The target is a carboxymuconolactone decarboxylase family protein from Sphingobium.

Target sequence: MHTQLNWMDAQPAAAKAMMALEGAVLKGAIEKPLAELVRMRVSQMNGCAFCMDMHSHDMIKAGENPQRIFVLSGWRDSPVFSGRERAALAWAEAMTSLASGHPDAAAHEALDAHFTDAEKVELTLLIVTINGWNRFGVGFGMVHPLRN

Starting minibinder sequence: SFKKMKKMIEYMKEIVDIADEMGSEDFTQRMINIFAVNFAPYVIEFFTENVPDMSPELKKVLSKLEEAIYNPDDLTKKEFDKYVSVLIKEADKN

Computed backbone of the complex, before any changes:
Amino acid sequence: MHTQLNWMDAQPAAAKAMMALEGAVLKGAIEKPLAELVRMRVSQMNGCAFCMDMHSHDMIKAGENPQRIFVLSGWRDSPVFSGRERAALAWAEAMTSLASGHPDAAAHEALDAHFTDAEKVELTLLIVTINGWNRFGVGFGMVHPLRN
Amino acid sequence: SFKKMKKMIEYMKEIVDIADEMGSEDFTQRMINIFAVNFAPYVIEFFTENVPDMSPELKKVLSKLEEAIYNPDDLTKKEFDKYVSVLIKEADKN
Repeated sequence: MHTQLNWMDAQPAAAKAMMALEGAVLKGAIEKPLAELVRMRVSQMNGCAFCMDMHSHDMIKAGENPQRIFVLSGWRDSPVFSGRERAALAWAEAMTSLASGHPDAAAHEALDAHFTDAEKVELTLLIVTINGWNRFGVGFGMVHPLRN
Repeated sequence: SFKKMKKMIEYMKEIVDIADEMGSEDFTQRMINIFAVNFAPYVIEFFTENVPDMSPELKKVLSKLEEAIYNPDDLTKKEFDKYVSVLIKEADKN
């Protein structure tokens, strides 16, 4: 399997723009393990194999319980996610699937219960940013490594 | 062409350097991983086809990049910088 276009080389300004968004995300208060769960879930929804490989690998290296990764797409039916994690995952799904509908009152209530106003905006920026990376990865066929 | 290859390598170095300046080791490593998996095969092929009498230094760099395709986390920022420096110097010779 081969990349369709090396987009970072073809237009470096696009890569730099995505880097600036990522920089803003990194300066926020959303804890790294939660951010990785969100990135992984969004990547699953968008079918970005490159991003799923990268984030699942990084999660395991950082000590994440592999079971949590394996059941992530079924998080609603799993007891291994906290209320704060469930609120973030619900928001991530709603904000990724906007064409299918907008966030409902329950999603907003869950955010209110677990995130400050600043954190809600930071979480939304994280979601926007990973969706952006996923679109470049899927659209131009970025390839993940084979793991030995 | 060597000019085109040099320019591509310089762009990827700039992206990795921007990530490093943000102070995130994870993000820096992610950019290095993109280079290793998606760009290094191109680099290896180009230099192998266009530099028939490769120096021991160039041969070593290409061999290390080939290893990184399959184990990109093993390519550190310091190693990346060193290998890129060798590649740019080689491109400038031609």

Every structure and outcome here is a computed view of the interface, not a laboratory measurement.

## Round 1: Pro72

Q: Does the binder mutation p.Pro72Leu improve binding, or is it a liability?

A: It is a predicted liability, so the starting design remains our baseline. Pro72 sits in a binder loop against target Pro145, and with leucine no reliable binding arrangement emerges. Proline's rigid ring may help shape this loop.

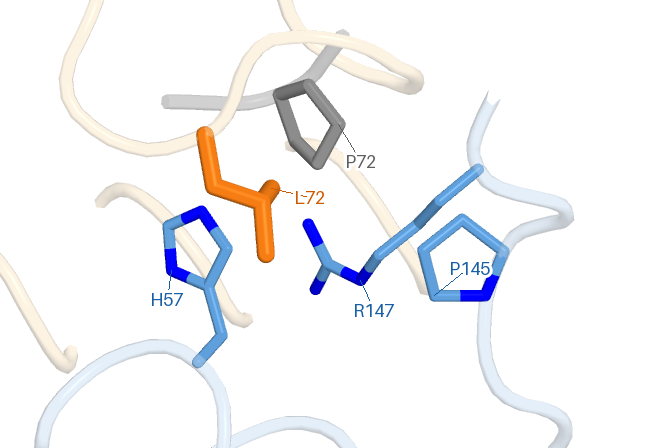
Binder mutation p.Pro72Leu, with the old side chain gray, the new one orange, and target His57, Pro145 and Arg147 blue. In every panel, a dashed line is a polar contact in that particular model; only those that persist from model to model count as bonds in the text.

## Round 2: Ile34 and Asp73

Q: Which direction does binding move with p.Ile34Phe/p.Asp73Gln?

A: Sharply downward, by prediction. In the baseline, Ile34 on helix 2 nestles among target Met8, Phe50 and Met142, while the binder's loop residue Asp73 hydrogen-bonds to target His57 and pairs with Lys61. The variant cannot be placed with confidence. Crowding or the lost charge could be responsible.

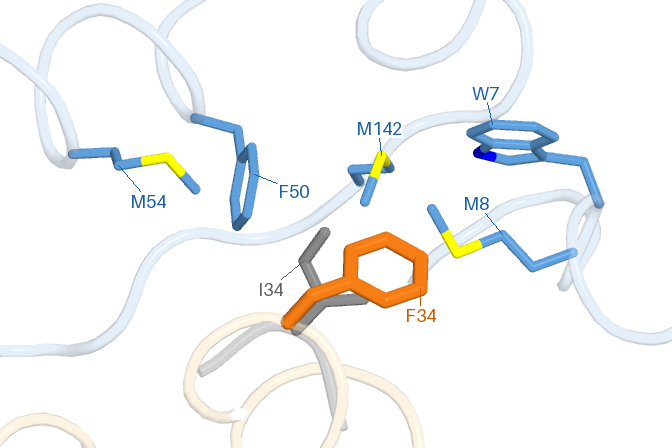
Mutation p.Ile34Phe, laid onto the earlier pose, near target Met8, Phe50 and Met142.

## Round 3: Val37

Q: How would p.Val37Thr change the interaction with the target?

A: It would be expected to weaken it. Val37, on binder helix 2, rests against target His144 and Pro145, and threonine leaves the docking uncertain. The two side chains are similar in shape, so the likely problem is a hydroxyl where a nonpolar methyl fits better.

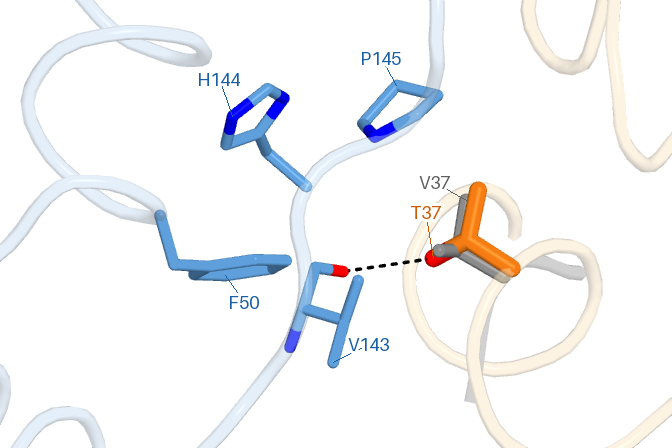
Mutation p.Val37Thr beside target Phe50, Val143, His144 and Pro145.

## Round 4: Ile18 and Asp73

Q: Is p.Ile18Gln/p.Asp73Thr a help or a liability?

A: It is a serious predicted liability, with no dependable pose. Ile18, on binder helix 1, lies against target Lys16 and Met19, and glutamine makes that spot polar. Threonine at 73 removes the charge that pairs with target Lys61. This round cannot divide the blame.

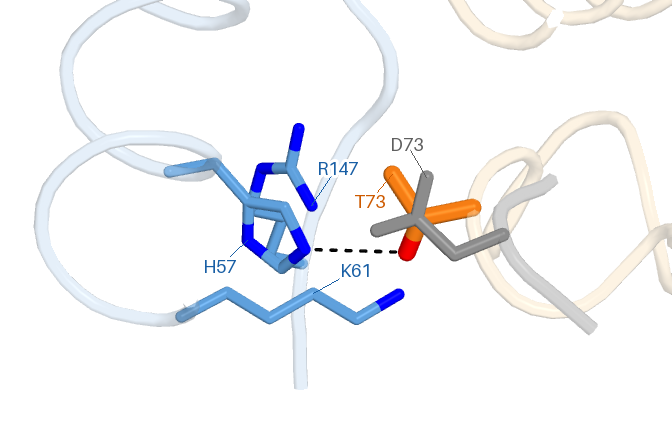
Mutation p.Asp73Thr with target His57, Lys61 and Arg147.

## Round 5: Tyr11 and Val37

Q: Which way does binding go with p.Tyr11Val/p.Val37Met?

A: Predicted binding stays about flat, and neither mutation is kept. On binder helix 1, Val11 touches target Pro12 as tyrosine does. Binder Met37 retains target His144 and Pro145 and adds Val143, while binder Arg30 gains a salt bridge to target Glu22. More contacts need not make a better design.

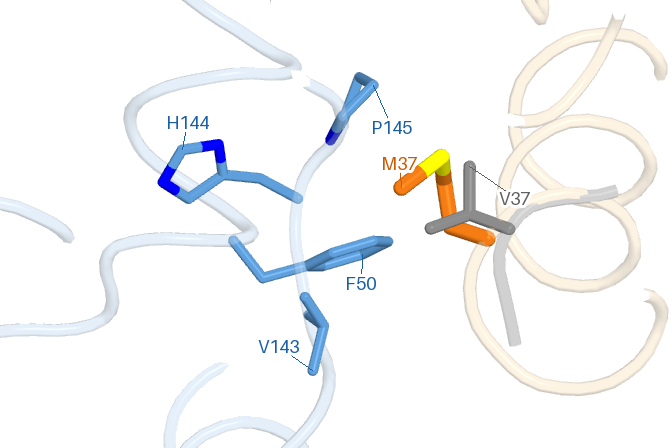
Mutation p.Val37Met alongside target Val143, His144 and Pro145.

## Round 6: Arg30

Q: What would p.Arg30Ala do to the interaction?

A: It is predicted to weaken it. From binder helix 2, Arg30 forms salt bridges with target Glu36 and Asp58 and leans on Met54. Alanine has neither the reach nor the charge, and the complex becomes uncertain. Those bridges apparently outweigh any repulsion from nearby target Arg39.

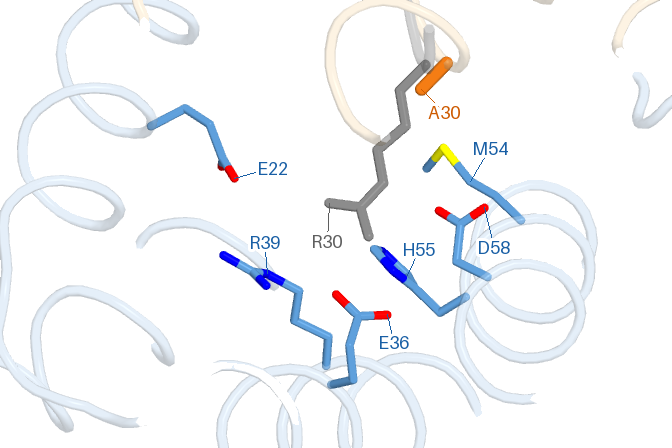
Mutation p.Arg30Ala among target Glu36, Arg39, Met54 and Asp58.

## Round 7: Ser24

Q: Does p.Ser24Asp improve binding, or does it cost us?

A: It improves predicted binding and becomes the baseline. Ser24, in the loop between binder helices 1 and 2, touches target Leu26. Aspartate keeps that contact and adds a salt bridge to target Lys32, which plausibly explains the gain even though binder Ile18 loses touch with target Lys16.

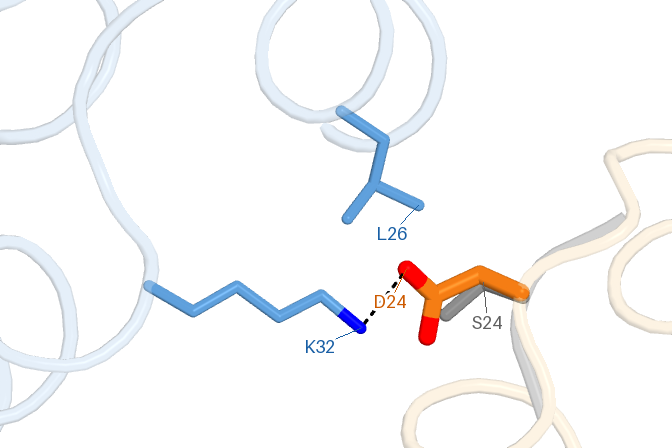
Mutation p.Ser24Asp next to target Leu26 and Lys32.

## Round 8: Glu14 and Asp26

Q: Which direction does binding move with p.Glu14Asp/p.Asp26Lys?

A: Far downward in the prediction, with no trustworthy pose. In the baseline, Glu14 on helix 1 lies along target Lys16 in a salt bridge, and Asp26 on binder helix 2 pairs with target Lys32. Shortening the first acid may strain one pair, while reversing the second puts like charges together.

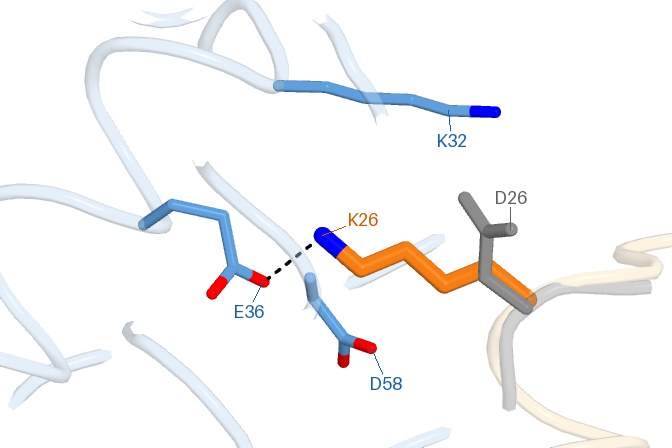
Mutation p.Asp26Lys with target Lys32, Glu36 and Asp58.

## Round 9: Glu14 and Asp73

Q: How would p.Glu14Arg/p.Asp73Ile change the interaction?

A: It would greatly weaken the modelled interaction, leaving the binder's placement unclear. Arginine brings a positive charge to the position that pairs with target Lys16, and isoleucine cannot make aspartate's polar bonds around target His57 and Lys61. Either could account for the drop.

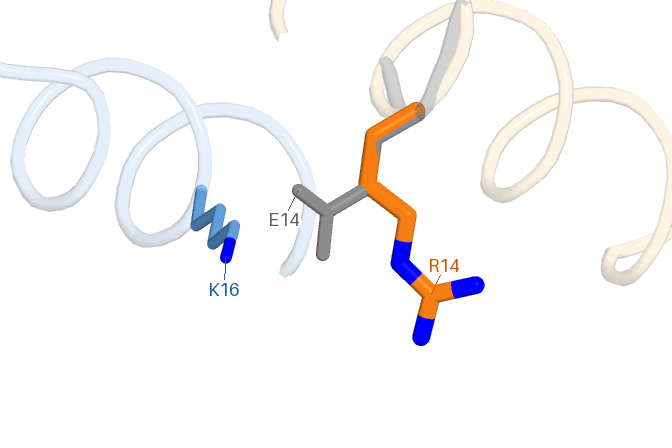
Mutation p.Glu14Arg, laid onto the earlier pose, near target Lys16.

## Round 10: Phe27

Q: Is p.Phe27Tyr an improvement or a liability?

A: It is a major predicted liability. Phe27, on binder helix 2, fits against target Met19, Glu22 and Leu26, and with one added hydroxyl no convincing complex remains. The site may lack room for that group or a partner to hydrogen-bond with it.

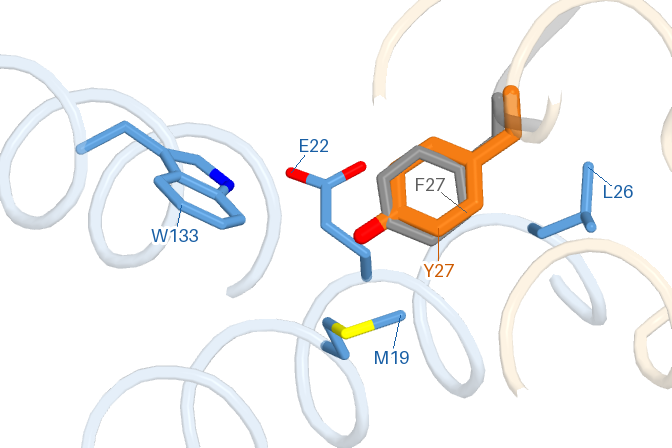
Mutation p.Phe27Tyr among target Met19, Glu22, Leu26 and Trp133.

## Round 11: Gln29

Q: Where does binding go with p.Gln29Arg?

A: Upward, as computed, and Arg29 joins Asp24 in the baseline. Gln29, on binder helix 2, has no consistent partner. Arginine reaches target Asp58 for a salt bridge and lies against target Lys61. The attraction seems to exceed the cost of that neighboring positive charge.

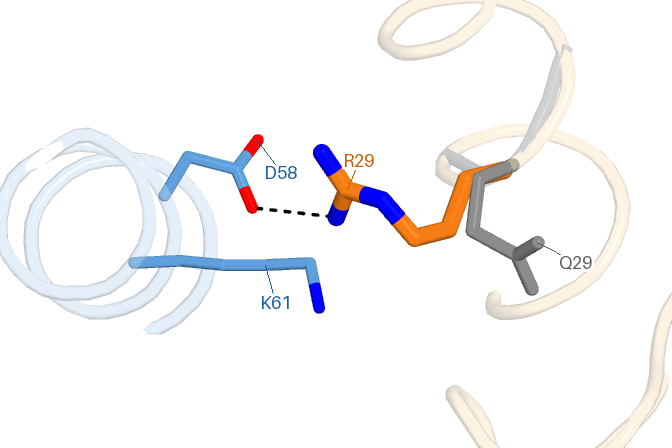
Mutation p.Gln29Arg beside target Asp58 and Lys61.

## Round 12: Phe27 and Met31

Q: How would p.Phe27Met/p.Met31Trp affect the interaction?

A: It is predicted to weaken it greatly. On binder helix 2, Met27 keeps target Met19 and Glu22 but loses Leu26 and Trp133, both touched by phenylalanine in this baseline. Binder Trp31 keeps target Met19 and adds Met8 and Trp133.

Other contacts shift too. Binder Met22 and Phe39 gain partners, while binder Ile15, Ile34 and Val37 lose target Met8, Met142 and His144, respectively. Moving the aromatic bulk may disturb the overall fit.

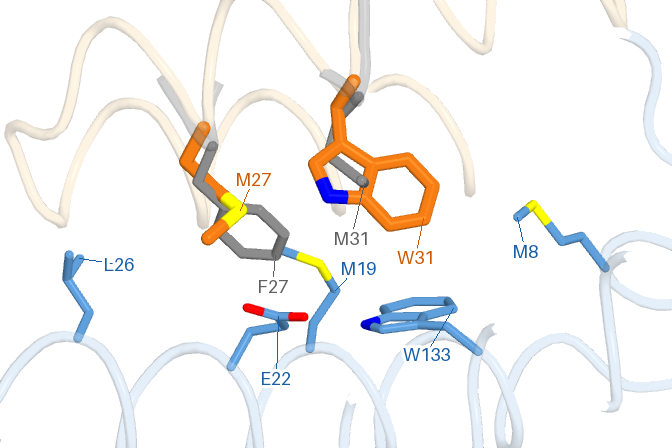
Mutations p.Phe27Met/p.Met31Trp with target Met8, Met19, Glu22, Leu26 and Trp133.

## Round 13: Ile69

Q: Does p.Ile69Arg help binding, or hurt it?

A: Neither; it is roughly neutral in the prediction, and the baseline stands. Both side chains, on binder helix 3, only graze target Pro145, which probably explains the tolerance. Binder Tyr11 picks up target Asp9 without evident benefit.

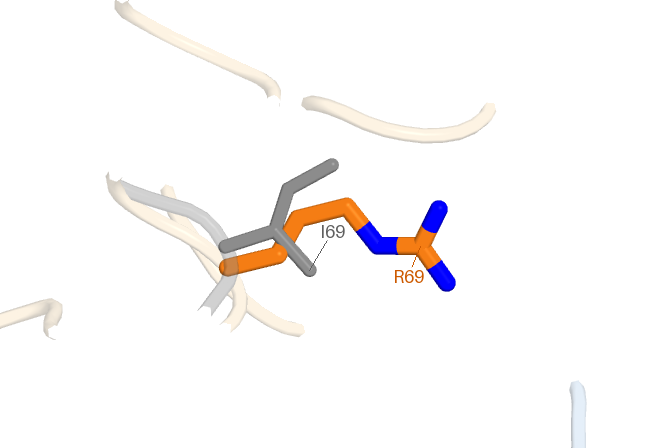
Mutation p.Ile69Arg, with no target residue near enough to draw.

## Round 14: Ile34

Q: Which direction does binding move with p.Ile34Trp?

A: Predicted binding falls steeply. Isoleucine fits among target Met8, Phe50 and Met142, whereas tryptophan yields no settled arrangement. Both are hydrophobic, so size and shape are the likely trouble, consistent with the phenylalanine variant of round 2.

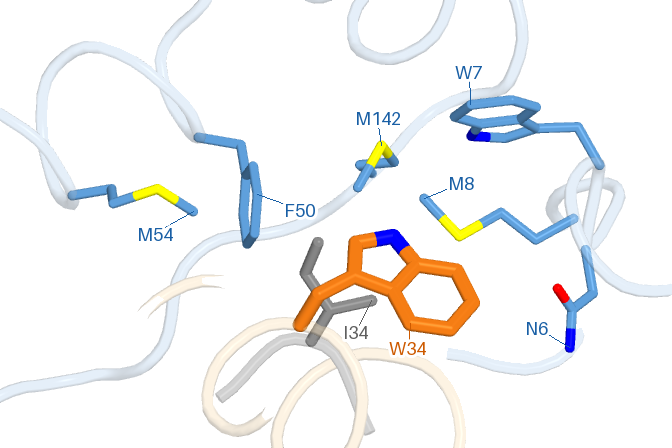
Mutation p.Ile34Trp near target Trp7, Met8, Phe50 and Met142.

## Round 15: Asp73

Q: What would p.Asp73Asn do to the interaction?

A: It would be expected to weaken it severely. In this baseline, Asp73 hydrogen-bonds to target His57, while asparagine holds no lasting contact. Target Met8 also trades binder Ile15 for binder Met31. Because the mutation nearly preserves shape, the negative charge appears to be what matters.

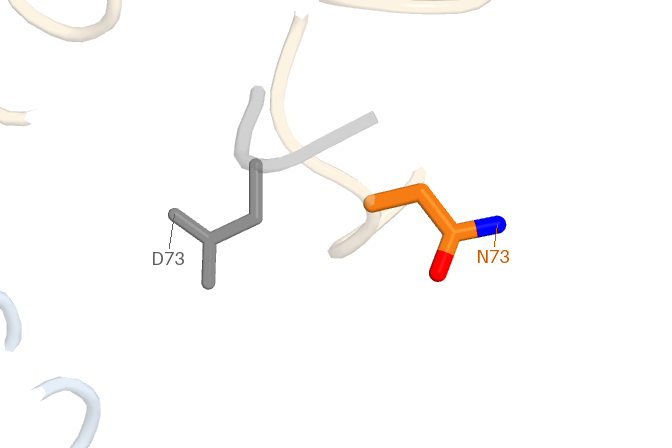
Mutation p.Asp73Asn, with the old binder laid onto the new pose and no target residue close enough to draw.

## Round 16: Arg29

Q: Does p.Arg29Asn improve binding, or is it a liability?

A: It is a predicted liability, so arginine stays. The short, neutral asparagine loses the bridge to target Asp58 and the contact with Lys61, and finds no stable replacement. As in round 11, reach and positive charge seem useful here.

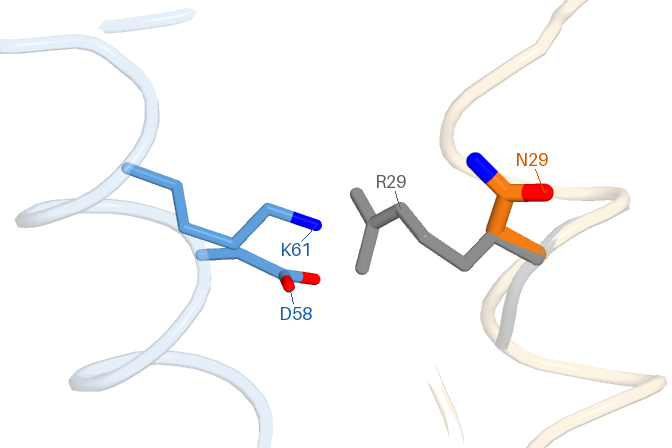
Mutation p.Arg29Asn with target Asp58 and Lys61.

## Round 17: Ile18

Q: Which way does binding move with p.Ile18Glu?

A: Essentially nowhere, by prediction, so the binder keeps Ile18. Glutamate preserves the contact with target Met19 and adds a salt bridge to Lys16. The cost of drawing a charged group partly out of water may cancel that attraction.

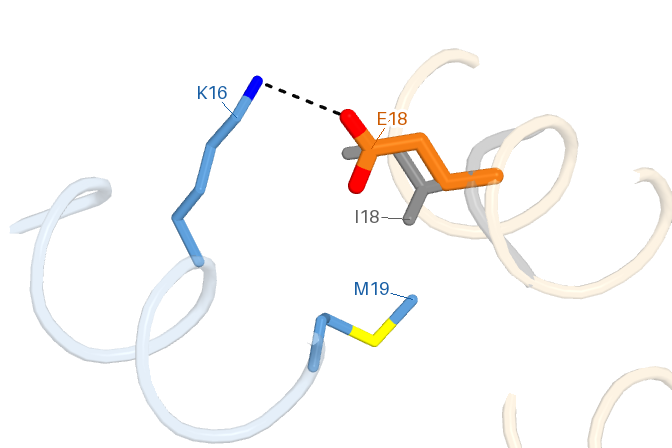
Mutation p.Ile18Glu beside target Lys16 and Met19.

## Round 18: Ile15 and Ile69

Q: How would p.Ile15Tyr/p.Ile69Ala change the interaction with the target?

A: It is predicted to strengthen it greatly, and both mutations enter the baseline. Ile15, on binder helix 1, touches target Met8 and Met19. Tyrosine keeps these, extends across target Pro12, Ala15 and Lys16, and hydrogen-bonds to the Met8 backbone. Target Met8 also gains binder Phe39 and loses binder Ile34.

Binder Ala69, like isoleucine, only brushes target Pro145. The contacts suggest a role for tyrosine's ring and hydroxyl, but neither mutation is tested alone, so the credit belongs to the pair.

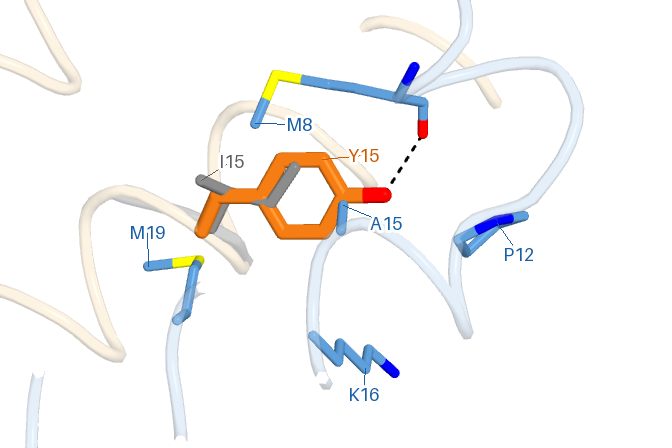
Mutation p.Ile15Tyr among target Met8, Pro12, Ala15, Lys16 and Met19.

## What the predictions favor

The best design overall carries p.Ile15Tyr/p.Ser24Asp/p.Gln29Arg/p.Ile69Ala. Its interface is confidently modelled, and it is predicted to bind far better than the start.

Final sequence: SFKKMKKMIEYMKEYVDIADEMGDEDFTRRMINIFAVNFAPYVIEFFTENVPDMSPELKKVLSKLEEAAYNPDDLTKKEFDKYVSVLIKEADKN

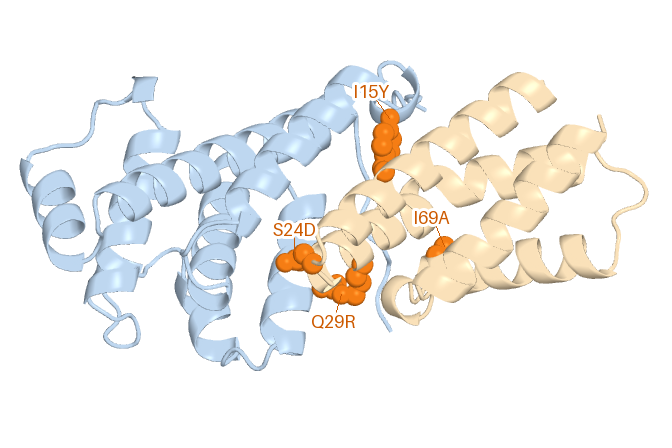
The final complex, with the target pale blue, the binder pale orange, and side chains that differ from the start as orange spheres.

The predictions favor a closely fitted nonpolar core on binder helix 2: Phe27 against target Met19 and Leu26, a compact Ile34 against target Phe50 and Met142, and a nonpolar residue at 37 beside target Pro145, which binder Pro72 also touches. On binder helix 1, they favor Tyr15, tested only with Ala69, lying along the target helix from Met8 to Met19.

Around that core, they favor complementary charges: binder Asp24 toward target Lys32, binder Arg29 and Arg30 toward the target's acidic Asp58 and Glu36 patch, and binder Asp73 toward target His57 and Lys61. Binder Glu14 and Asp26 also look worth keeping, although that evidence comes only from paired mutations. Binder positions 18 and 69 appear more forgiving.

In the binder, the predictions argue against large aromatics at 34, tyrosine at 27, threonine at 37, leucine at 72, and removing the charge at 29, 30 or 73, even with a substitution as modest as aspartate to asparagine.